# Reading an Antibody Interface on a DUF4160 Domain-Containing Protein

The target is a DUF4160 domain-containing protein from bacteria.

Target sequence: MPTLLNFDGFKFFFYANDHPPAHVHVLKGDGWAKIDLECLKVVGSSLKPAELKKAVDTVALHQEEFMEKWHEWFSR

Starting antibody, heavy chain (H:) and light chain (L:), each numbered sequentially: VH: QVQLKESGPGLVAPSQSLSITCTVSGFSFSRAWMHWVRQPPGKGLEWLGMMLTDYVDDYNSALKSRLSISKDNSKSQVFLKMNSLQTDDTAMYYCASLRRLRKTWDDYWGQGTSVTVSS VL: DIVMTQSPSSLAMSVGQKVTMNCKSSQSLFDSTPKRNYLAWYQQKPGQSPKLLIYFASKRYSGVPDRFIGSGSGTDFTLTISSVEAEDLADYFCQQHLGLTVTFGGGTKVEIK

Computed backbone of the complex, before any changes:
């Protein structure tokens, strides 16, 4: 389960057996989110609105890096 | 071949609203970080805000209450609306696609559109 | 908000002279992952849109002449024109792009004698 980033109590990661389309999982305390990497849509979340916005903004900032790591981990 | 073109009203009366359209061609608009920047005559550059998606946007804190930015991906357009204009809102208004990347930097600017706020 | 402060506000130089201008940010622009300073320098010639010269504090953008040299880290940055040319008549702005927001410095006007 590769961790991509730890930031302000948020953890951004992939599950070992994740499937397309490319997405990132986020944990903050007991809260979670799943964010599509291509279009930055929230697939699902239990985060409070302010936490969710911070999570999505962080994914947007690191989008290129997270997409590269997705392809490294799950391709070949 | 990337082109950004602003289209605005030119002259606006005080207390009215400003609407400017930026039309973009030559790159993947849905992933573009779209920014608005203004420059009063003879002065420096002032960032107004940015939008990527409905979830990913931010605004100049001093102007936030008067600004809104929206995108129409189907038309490759980004819009600026500013309310309650005053004479000190007179400026050249630019749209720009500015994005820091791992190895380089996206940097595309429109030619700007002049807006004068006058009685 | 990150405040960007430039100095000097203006200067005049003869062709061939070295030009140095400074930019300070109210907080560090260095991010260790990846190790980058998210500072850019822009040139704006009269009547034109701004053009990127330097990004990541020291990397020249495509087509930018070697005489433009960016340096510095953290909160203190410098743009140097090693041997100024007549075509370098412009305003120069530093810009931070640490996160999603952007802040410009007040600018340095360079005049050529």
């Amino acid at each position: 389960m590769p961790t991509l980033l730890n930031f302000d109590g948020f953890k951004f990661f992939f599950y070992a057996n994740d499937h397309p389309p490319a997405h990132v999982h986020v944990l903050k305390g007991d809260g979670w989110a799943k964010i599509d990497l291509e279009c930055l849509k929230v697939v699902g979340s239990s985060l409070k609105p302010a936490e969710l916005k911070k999570a999505v903004d962080t994914v947007a900032l690191h989008q290129e890096e997270f997409m590269e790591k997705w392809h490294e981990w799950f391709s070949r | 071949q990337v082109q950004l073109k602003e289209s605005g009203p030119g002259l606006v009366a005080p207390s009215q609203s400003l609407s400017i359209t930026c039309t973009v061609s030559g790159f993947s608009f849905s992933r573009a970080w779209m920014h608005w920047v203004r420059q009063p005559p003879g002065k420096g550059l002032e960032w107004l805000g940015m939008m990527l998606t409905d979830y990913v946007d931010d605004y100049n804190s001093a102007l936030k209450s008067r600004l809104s930015i929206s995108k129409d991906n189907s038309k490759s357009q980004v819009f600026l609306k500013m309310n309650s204009l005053q004479t000190d809102d007179t400026a050249m208004y630019y749209c720009a696609s500015l994005r820091r990347l791992r190895k380089t930097w996206d940097d595309y600017w429109g030619q700007g559109t002049s807006v004068t706020v006058s009685s | 908000d990150i405040v960007m402060t430039q100095s000097p506000s203006s200067l005049a130089m003869s062709v061939g002279q070295k030009v140095t201008m400074n930019c300070k940010s109210s907080q560090s622009l260095f991010d260790s992952t990846p190790k980058r300073n998210y500072l850019a320098w822009y040139q704006q010639k009269p009547g034109q849109s701004p053009k990127l010269l330097i990004y990541f504090a020291s990397k020249r953008y495509s087509g930018v002449p070697d005489r433009f040299i960016g340096s510095g880290s953290g909160t203190d940055f410098t743009l140097t024109i090693s041997s100024v040319e007549a075509e370098d008549l412009a305003d120069y702005f530093c810009q931070q792009h640490l996160g999603l927001t952007v802040t410009f410095g007040g600018g340095t006007k360079v005049e050529i004698k």

Every structure and outcome here is a prediction model's computed view of the interface, not a laboratory measurement.

## H:leucine 101 to phenylalanine

Is the H:leucine 101 to phenylalanine variant a stronger predicted binder than the starting design, our current lead?

Result: No, equivalent, by prediction. The current lead stays.

H:Leu101 sits in CDR-H3, resting against the target's Glu64. H:Phe101 rests against the same residue. Both side chains are nonpolar, so the extra aromatic bulk probably adds little here.

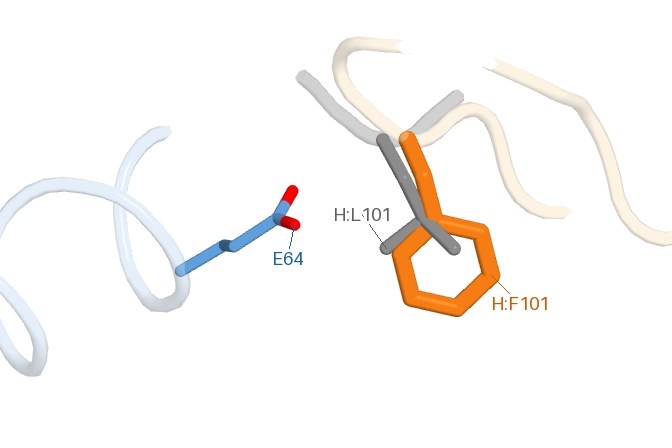
Close-up of H:leucine 101 to phenylalanine beside the target's Glu64, with the old side chain gray, the new one orange and the target blue. Each close-up shows one of several predicted models, with close polar atoms joined by dashes; the text follows the consensus of the predictions, so the two can differ.

## H:tryptophan 33 to valine, H:valine 56 to glutamine, H:arginine 100 to phenylalanine, L:glycine 99 to proline

Up, down, or flat: where does predicted binding go after these four changes, made together?

Result: Down, by prediction. None is carried forward.

In CDR-H1, H:Trp33 covers the target's Leu61, while H:Val33 only grazes it. In CDR-H2, H:Val56 sits against Ala60, but H:Gln56 makes only loose contacts. H:Phe100 finds no steady partner. L:Pro99 does gain Phe7 and His62, and as the pose shifts, the salt bridge to the target's Lys53 passes from H:Asp57 to H:Asp58. Loss of nonpolar contact is a likely contributor, though the four changes can't be separated.

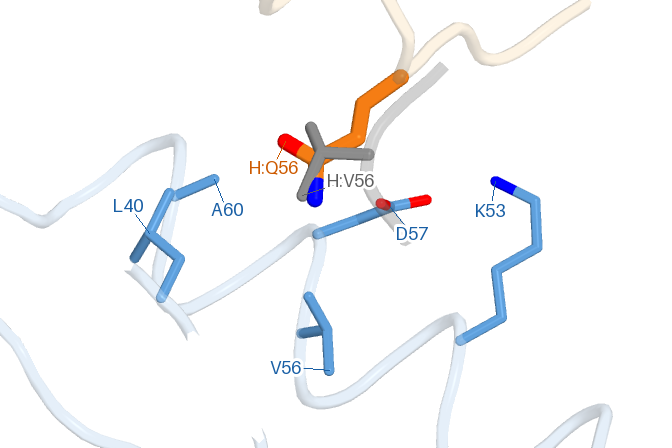
Close-up of H:valine 56 to glutamine, with the target's Leu40, Lys53, Val56, Asp57 and Ala60.

## H:threonine 53 to serine, H:arginine 100 to lysine, H:leucine 101 to glycine, L:leucine 98 to asparagine

Does this variant represent an improvement in predicted binding to the target?

Result: No, a predicted regression. The current lead stays.

In the lead, H:Leu101 rests on the target's Glu64. H:Thr53 lies lightly against Cys39 and Leu40, and H:Arg100 and L:Leu98 each brush Leu61. The model can't place the new side chains reliably, so the contacts don't explain the drop. One plausible inference is that glycine, having no side chain, gives up what leucine 101 supplied.

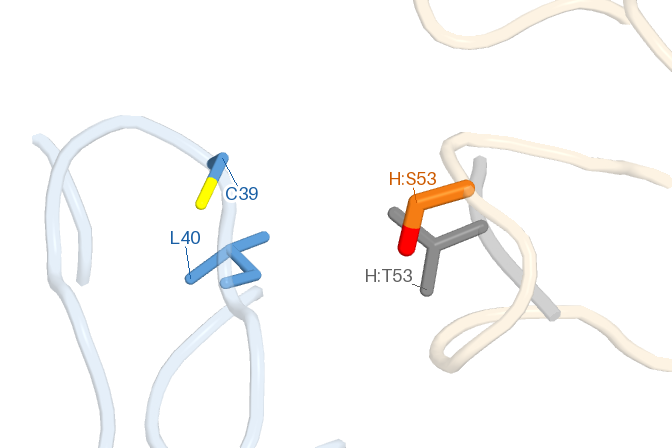
Close-up of H:threonine 53 to serine, with the target's Cys39 and Leu40.

## H:arginine 99 to leucine, H:arginine 102 to alanine, L:glycine 99 to isoleucine

Kindly let me know what you would expect these three changes to do to the strength of binding, if anything.

Result: Probably weaken it, the model says. The current lead stays.

Look at what the lead has in CDR-H3. H:Arg99 hydrogen-bonds to the target's Gln63. H:Arg102 forms a salt bridge with Glu68 and lies along Glu64 and Glu65, while its backbone hydrogen-bonds to Glu64. The variant's own contacts are too uncertain to read. Still, alanine carries no charge to offer Glu68, which may be part of the cost.

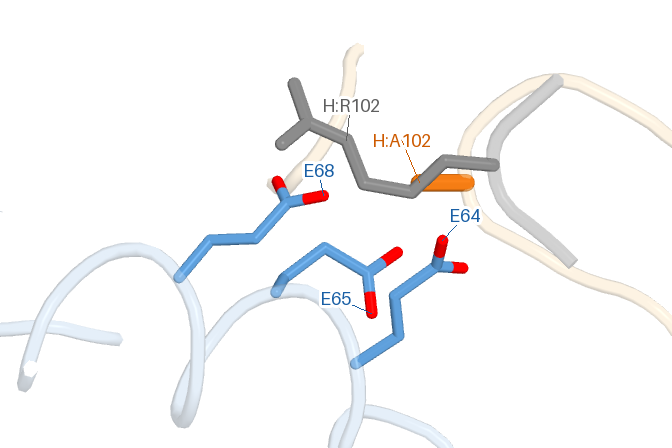
Close-up of H:arginine 102 to alanine, with the target's Glu64, Glu65 and Glu68.

## H:tryptophan 33 to methionine, H:leucine 52 to tyrosine, L:glycine 99 to leucine

Do these three changes make the binder–target association less stable?

Result: No, predicted stability is about the same. The variant isn't adopted.

There is plenty of movement behind that flat answer. H:Met33 settles on the target's Ala60 instead of Leu61. H:Tyr52, in CDR-H2, keeps the Leu40 contact and adds a hydrogen bond to Gln63. L:Leu99 reaches Phe7. H:Val56 gains Leu40, H:Arg100 gains a hydrogen bond to His62, and H:Asp58 replaces H:Asp57 as the salt-bridge partner of Lys53. New contacts, then, needn't add up to a predicted gain; the contacts don't show why these fail to.

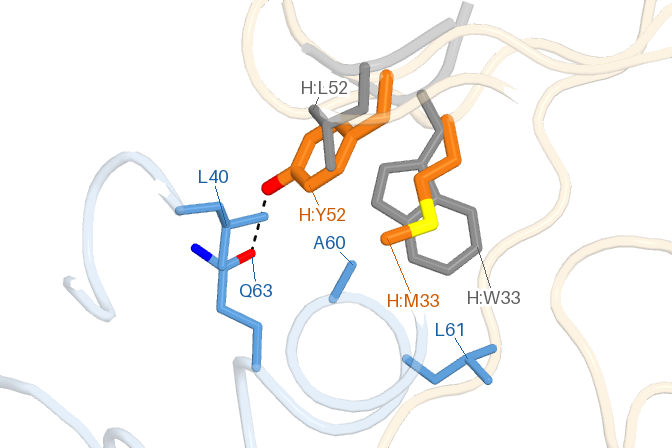
Close-up of H:leucine 52 to tyrosine and H:tryptophan 33 to methionine, with the target's Leu40, Ala60, Leu61 and Gln63.

## H:leucine 101 to valine, H:arginine 102 to tyrosine, L:leucine 100 to aspartate

Is this variant a stronger predicted binder than the current lead?

Result: No, far weaker, by prediction. The current lead stays.

The lead's H:Leu101 meets Glu64, H:Arg102 engages Glu64, Glu65 and Glu68, and L:Leu100, in CDR-L3, lies against the target's Asp57. No dependable pose emerges for the replacements. An inference from charge is available: tyrosine removes a positive charge beside acidic residues, and aspartate puts a negative one near Asp57. The shares of blame remain unknown.

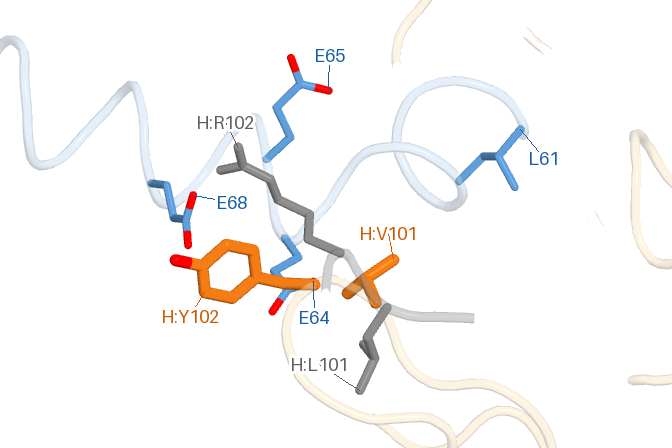
Close-up of H:arginine 102 to tyrosine and H:leucine 101 to valine, laid onto the earlier design's pose, with the target's Leu61, Glu64, Glu65 and Glu68.

## H:leucine 52 to valine

Up, down, or flat: predicted binding after H:leucine 52 to valine, made alone?

Result: Up, by prediction. This variant becomes the current lead, and H:Val52 is carried forward.

The surprise is that position 52 itself loses contact: H:Leu52 sits firmly on the target's Leu40, and H:Val52 touches it only lightly. Meanwhile H:Val56 adds Leu40 to its existing contact with Ala60. Perhaps the smaller side chain at 52 lets its neighbor do that job better.

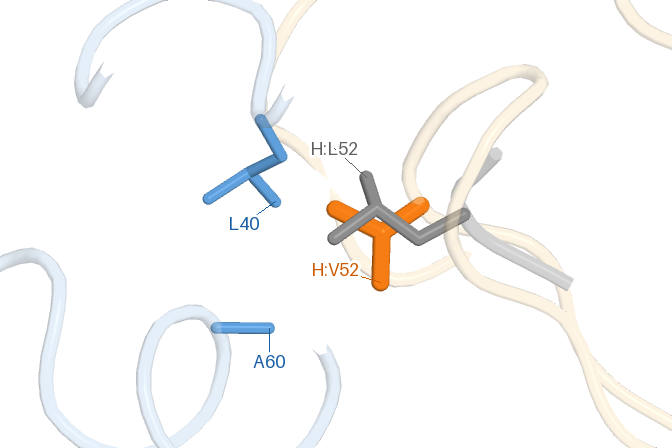
Close-up of H:leucine 52 to valine, with the target's Leu40 and Ala60.

## H:arginine 31 to tyrosine, H:arginine 99 to alanine, L:glycine 99 to serine

Does this variant, built on the new lead, represent an improvement in predicted binding?

Result: No, a large predicted regression. The current lead stays.

In the lead, H:Arg31 of CDR-H1 lies against the target's Glu38 and forms a salt bridge with it. H:Arg99 makes light contacts with Ala60, Gln63 and Glu64, and L:Gly99 skims Leu61. The variant's contacts can't be read with confidence. Tyrosine is normally uncharged, so losing the pairing with Glu38 is a reasonable suspect, but not an isolated one.

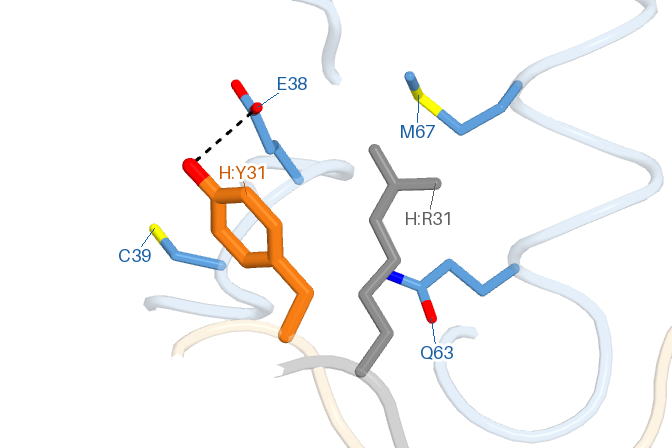
Close-up of H:arginine 31 to tyrosine, with the target's Glu38, Cys39, Gln63 and Met67.

## L:leucine 98 to isoleucine

Kindly let me know what you would expect this single change to do to the strength of binding, if anything.

Result: Probably nothing, according to the model. The current lead stays.

L:Leu98, in CDR-L3, only skims the target's Leu61, and L:Ile98 does the same. The two side chains are isomers, alike in size and both nonpolar, so a flat prediction fits.

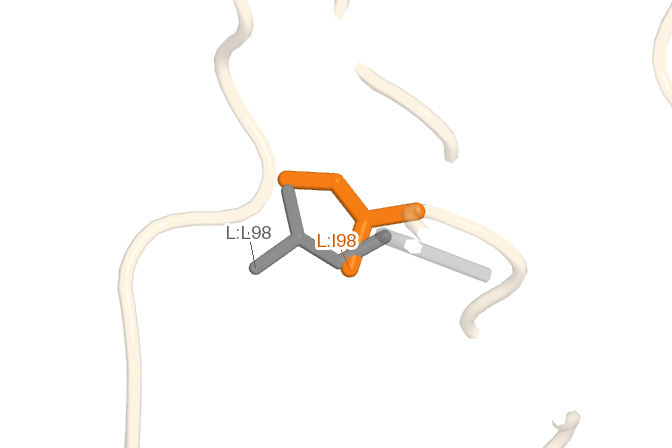
Close-up of L:leucine 98 to isoleucine, where no target residue is close enough to be drawn.

## H:threonine 53 to glycine, H:tyrosine 55 to valine, L:valine 102 to leucine

Do these three changes make the association less stable?

Result: Yes, it is predicted to become less stable. The current lead stays.

In CDR-H2, H:Tyr55 covers the target's Leu40 and Lys41; H:Val55 turns up against the target's Val56 instead. H:Val56 gives up both Leu40 and Ala60 for that same target valine. H:Gly53 keeps only light contacts, as H:Thr53 had, and L:102 has no steady contact either way. H:Asp58 gains a salt bridge with Lys53 but lies near the like-charged Asp57. Valine's smaller, non-aromatic side chain may cover this surface less well than tyrosine's.

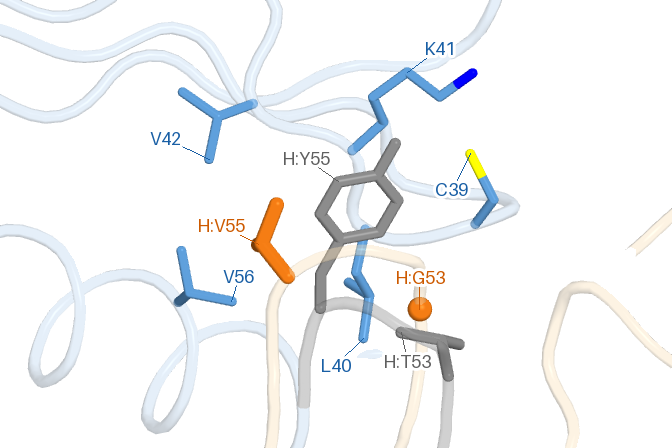
Close-up of H:tyrosine 55 to valine and H:threonine 53 to glycine, with the target's Cys39, Leu40, Lys41, Val42 and Val56.

## H:valine 56 to threonine

Is the H:valine 56 to threonine variant a stronger predicted binder than the current lead?

Result: No, weaker, by prediction. The current lead stays.

With one change, the reading is cleaner. H:Val56 sits on the target's Leu40 and Ala60. H:Thr56 is similar in size but polar, and keeps only loose contacts with Val56, Asp57 and Ala60. H:Tyr55 also leaves Lys41 for Leu52 and Val56. The likely reason is that a hydroxyl group suits this nonpolar spot poorly.

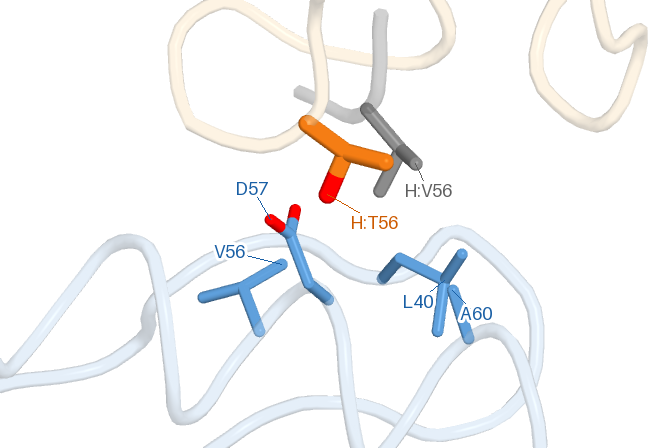
Close-up of H:valine 56 to threonine, with the target's Leu40, Val56, Asp57 and Ala60.

## H:valine 56 to histidine, L:leucine 98 to asparagine, L:leucine 100 to methionine

Up, down, or flat: predicted binding after these three changes?

Result: Down, and by a large margin in the prediction. The current lead stays.

The lead has H:Val56 on the target's Leu40 and Ala60, L:Leu100 on Asp57 and Leu61, and L:Leu98 lightly on Leu61. None of the replacements is placed with confidence. Histidine and asparagine are both polar where the lead is nonpolar, which may matter, but the trio can't be untangled.

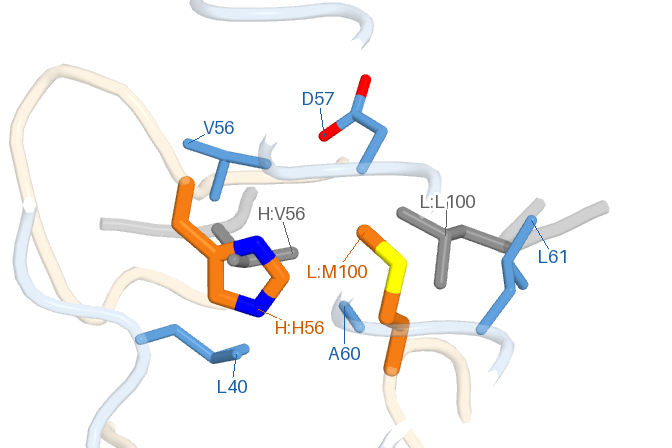
Close-up of H:valine 56 to histidine and L:leucine 100 to methionine, with the target's Leu40, Val56, Asp57, Ala60 and Leu61.

## H:arginine 31 to lysine, H:aspartate 57 to isoleucine, L:proline 34 to arginine

Does this variant represent an improvement in predicted binding to the target?

Result: Yes, a predicted improvement. It becomes the current lead, carrying all three changes forward alongside H:Val52.

H:Lys31 retains both the contact and the salt bridge with Glu38. H:Ile57 still hydrogen-bonds to Lys53, because that bond comes from the backbone. L:Arg34, in CDR-L1, forms a salt bridge with the target's Glu65 where proline had no steady contact. H:Asp58 pairs with Lys53, though close to Asp57. The added positive charge facing Glu65 is a plausible help, not a proven cause.

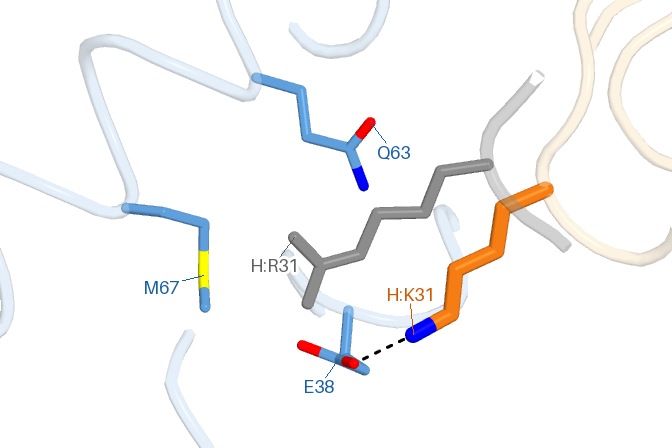
Close-up of H:arginine 31 to lysine, with the target's Glu38, Gln63 and Met67.

## H:arginine 100 to tryptophan, H:arginine 102 to lysine, H:tryptophan 105 to arginine, L:glycine 99 to threonine

Kindly let me know what you would expect these four changes to do to the strength of binding, if anything.

Result: Probably strengthen it, the model says. All four are carried forward in the new lead.

H:Lys102 keeps the salt bridge with Glu68 and the backbone hydrogen bond to Glu64. H:Trp100 loses its predecessor's contact with Leu61, H:105 has no steady contact before or after, and L:Thr99 only skims Leu61. Elsewhere, H:Lys103 gains a salt bridge with Glu68 and a backbone hydrogen bond to Glu64, and H:Thr53's side chain hydrogen-bonds to the backbone of Leu40. Against that, H:Arg99 loses Gln63, L:Arg34 loses its salt bridge with Glu65, and L:Leu100 leaves Ala60. The extra pairing with Glu68 may outweigh these losses.

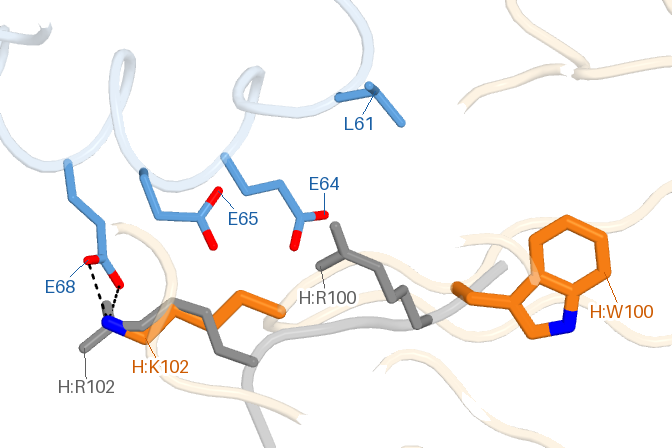
Close-up of H:arginine 102 to lysine and H:arginine 100 to tryptophan, with the target's Leu61, Glu64, Glu65 and Glu68.

## H:valine 56 to threonine, L:leucine 98 to isoleucine, L:threonine 101 to leucine

Do these three changes make the association less stable?

Result: Yes, far less stable, by prediction. The current lead stays.

H:Val56 rests on the target's Ala60; H:Thr56 only skims Val56 and Asp57. H:Tyr55 again trades Lys41 for Leu52 and Val56, H:Thr53 loses its hydrogen bond to Leu40, and H:Lys102 leaves Glu65. L:98 and L:101 show no meaningful change in contact. On an earlier lead, the threonine change alone was predicted to hurt and the isoleucine change alone to do nothing, so H:Thr56 is the likelier culprit. L:Leu101 was never tested alone.

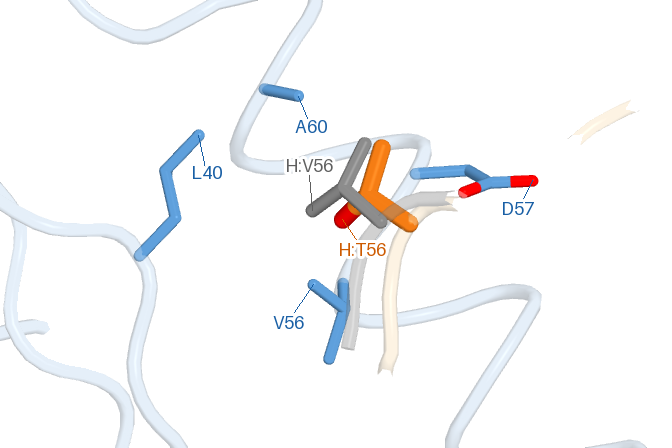
Close-up of H:valine 56 to threonine in this variant, with the target's Leu40, Val56, Asp57 and Ala60.

## The overall best design

The last lead stands as the overall best, predicted to bind far more strongly than the starting design. It combines H:Lys31, H:Val52, H:Ile57, H:Trp100, H:Lys102, H:Arg105, L:Arg34 and L:Thr99.

Final design: VH: QVQLKESGPGLVAPSQSLSITCTVSGFSFSKAWMHWVRQPPGKGLEWLGMMVTDYVIDYNSALKSRLSISKDNSKSQVFLKMNSLQTDDTAMYYCASLRWLKKTRDDYWGQGTSVTVSS VL: DIVMTQSPSSLAMSVGQKVTMNCKSSQSLFDSTRKRNYLAWYQQKPGQSPKLLIYFASKRYSGVPDRFIGSGSGTDFTLTISSVEAEDLADYFCQQHLTLTVTFGGGTKVEIK

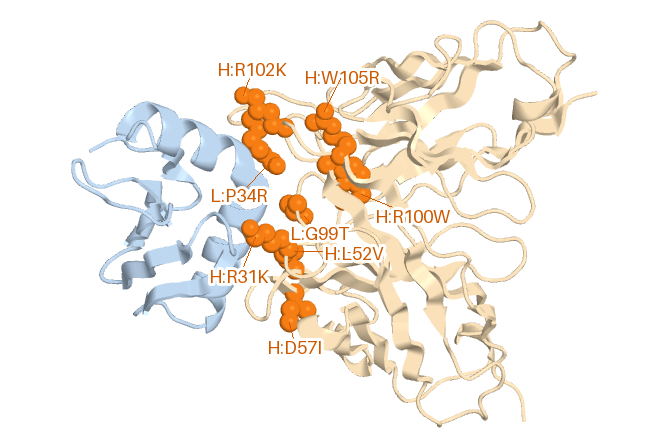
The whole final complex, with the target pale blue, the binder pale orange and the side chains that differ from the start shown as orange spheres.

## What this target wants from a binder

The predictions favor a binder that matches two surfaces: a nonpolar patch around the target's Leu40, Ala60 and Leu61, and an acidic stretch including Glu64, Glu65 and Glu68, with Glu38 as a further acidic site.

For the nonpolar patch, keep H:56 small and nonpolar. Threonine there is predicted to hurt on its own, and glutamine and histidine appear only in weakened combinations. Valine is favored over leucine at H:52. Keep H:Tyr55 and L:Leu100, whose replacements appear only in losing groups. H:Trp33 also serves, though methionine was tolerated within one group.

For the acidic residues, supply positive charge. Lysine or arginine at H:31 can pair with Glu38, and at H:102 with Glu68; uncharged replacements at both occur only in weakened groups. H:Lys103 adds to the pairing with Glu68. On the light chain, L:Arg36 pairs with Glu65 in the final model, while L:Arg34 lies against it and hydrogen-bonds to the backbone of Leu61. At H:101, leucine and phenylalanine look interchangeable.

For the target's Lys53, H:Asp58 offers a salt bridge and the backbone at H:57 a hydrogen bond, so H:57 need not be acidic. That salt bridge also appears in weaker variants, so it isn't enough alone.

What to avoid, then? Polar side chains at H:56 first of all, and, more tentatively, loss of positive charge at H:31 or H:102.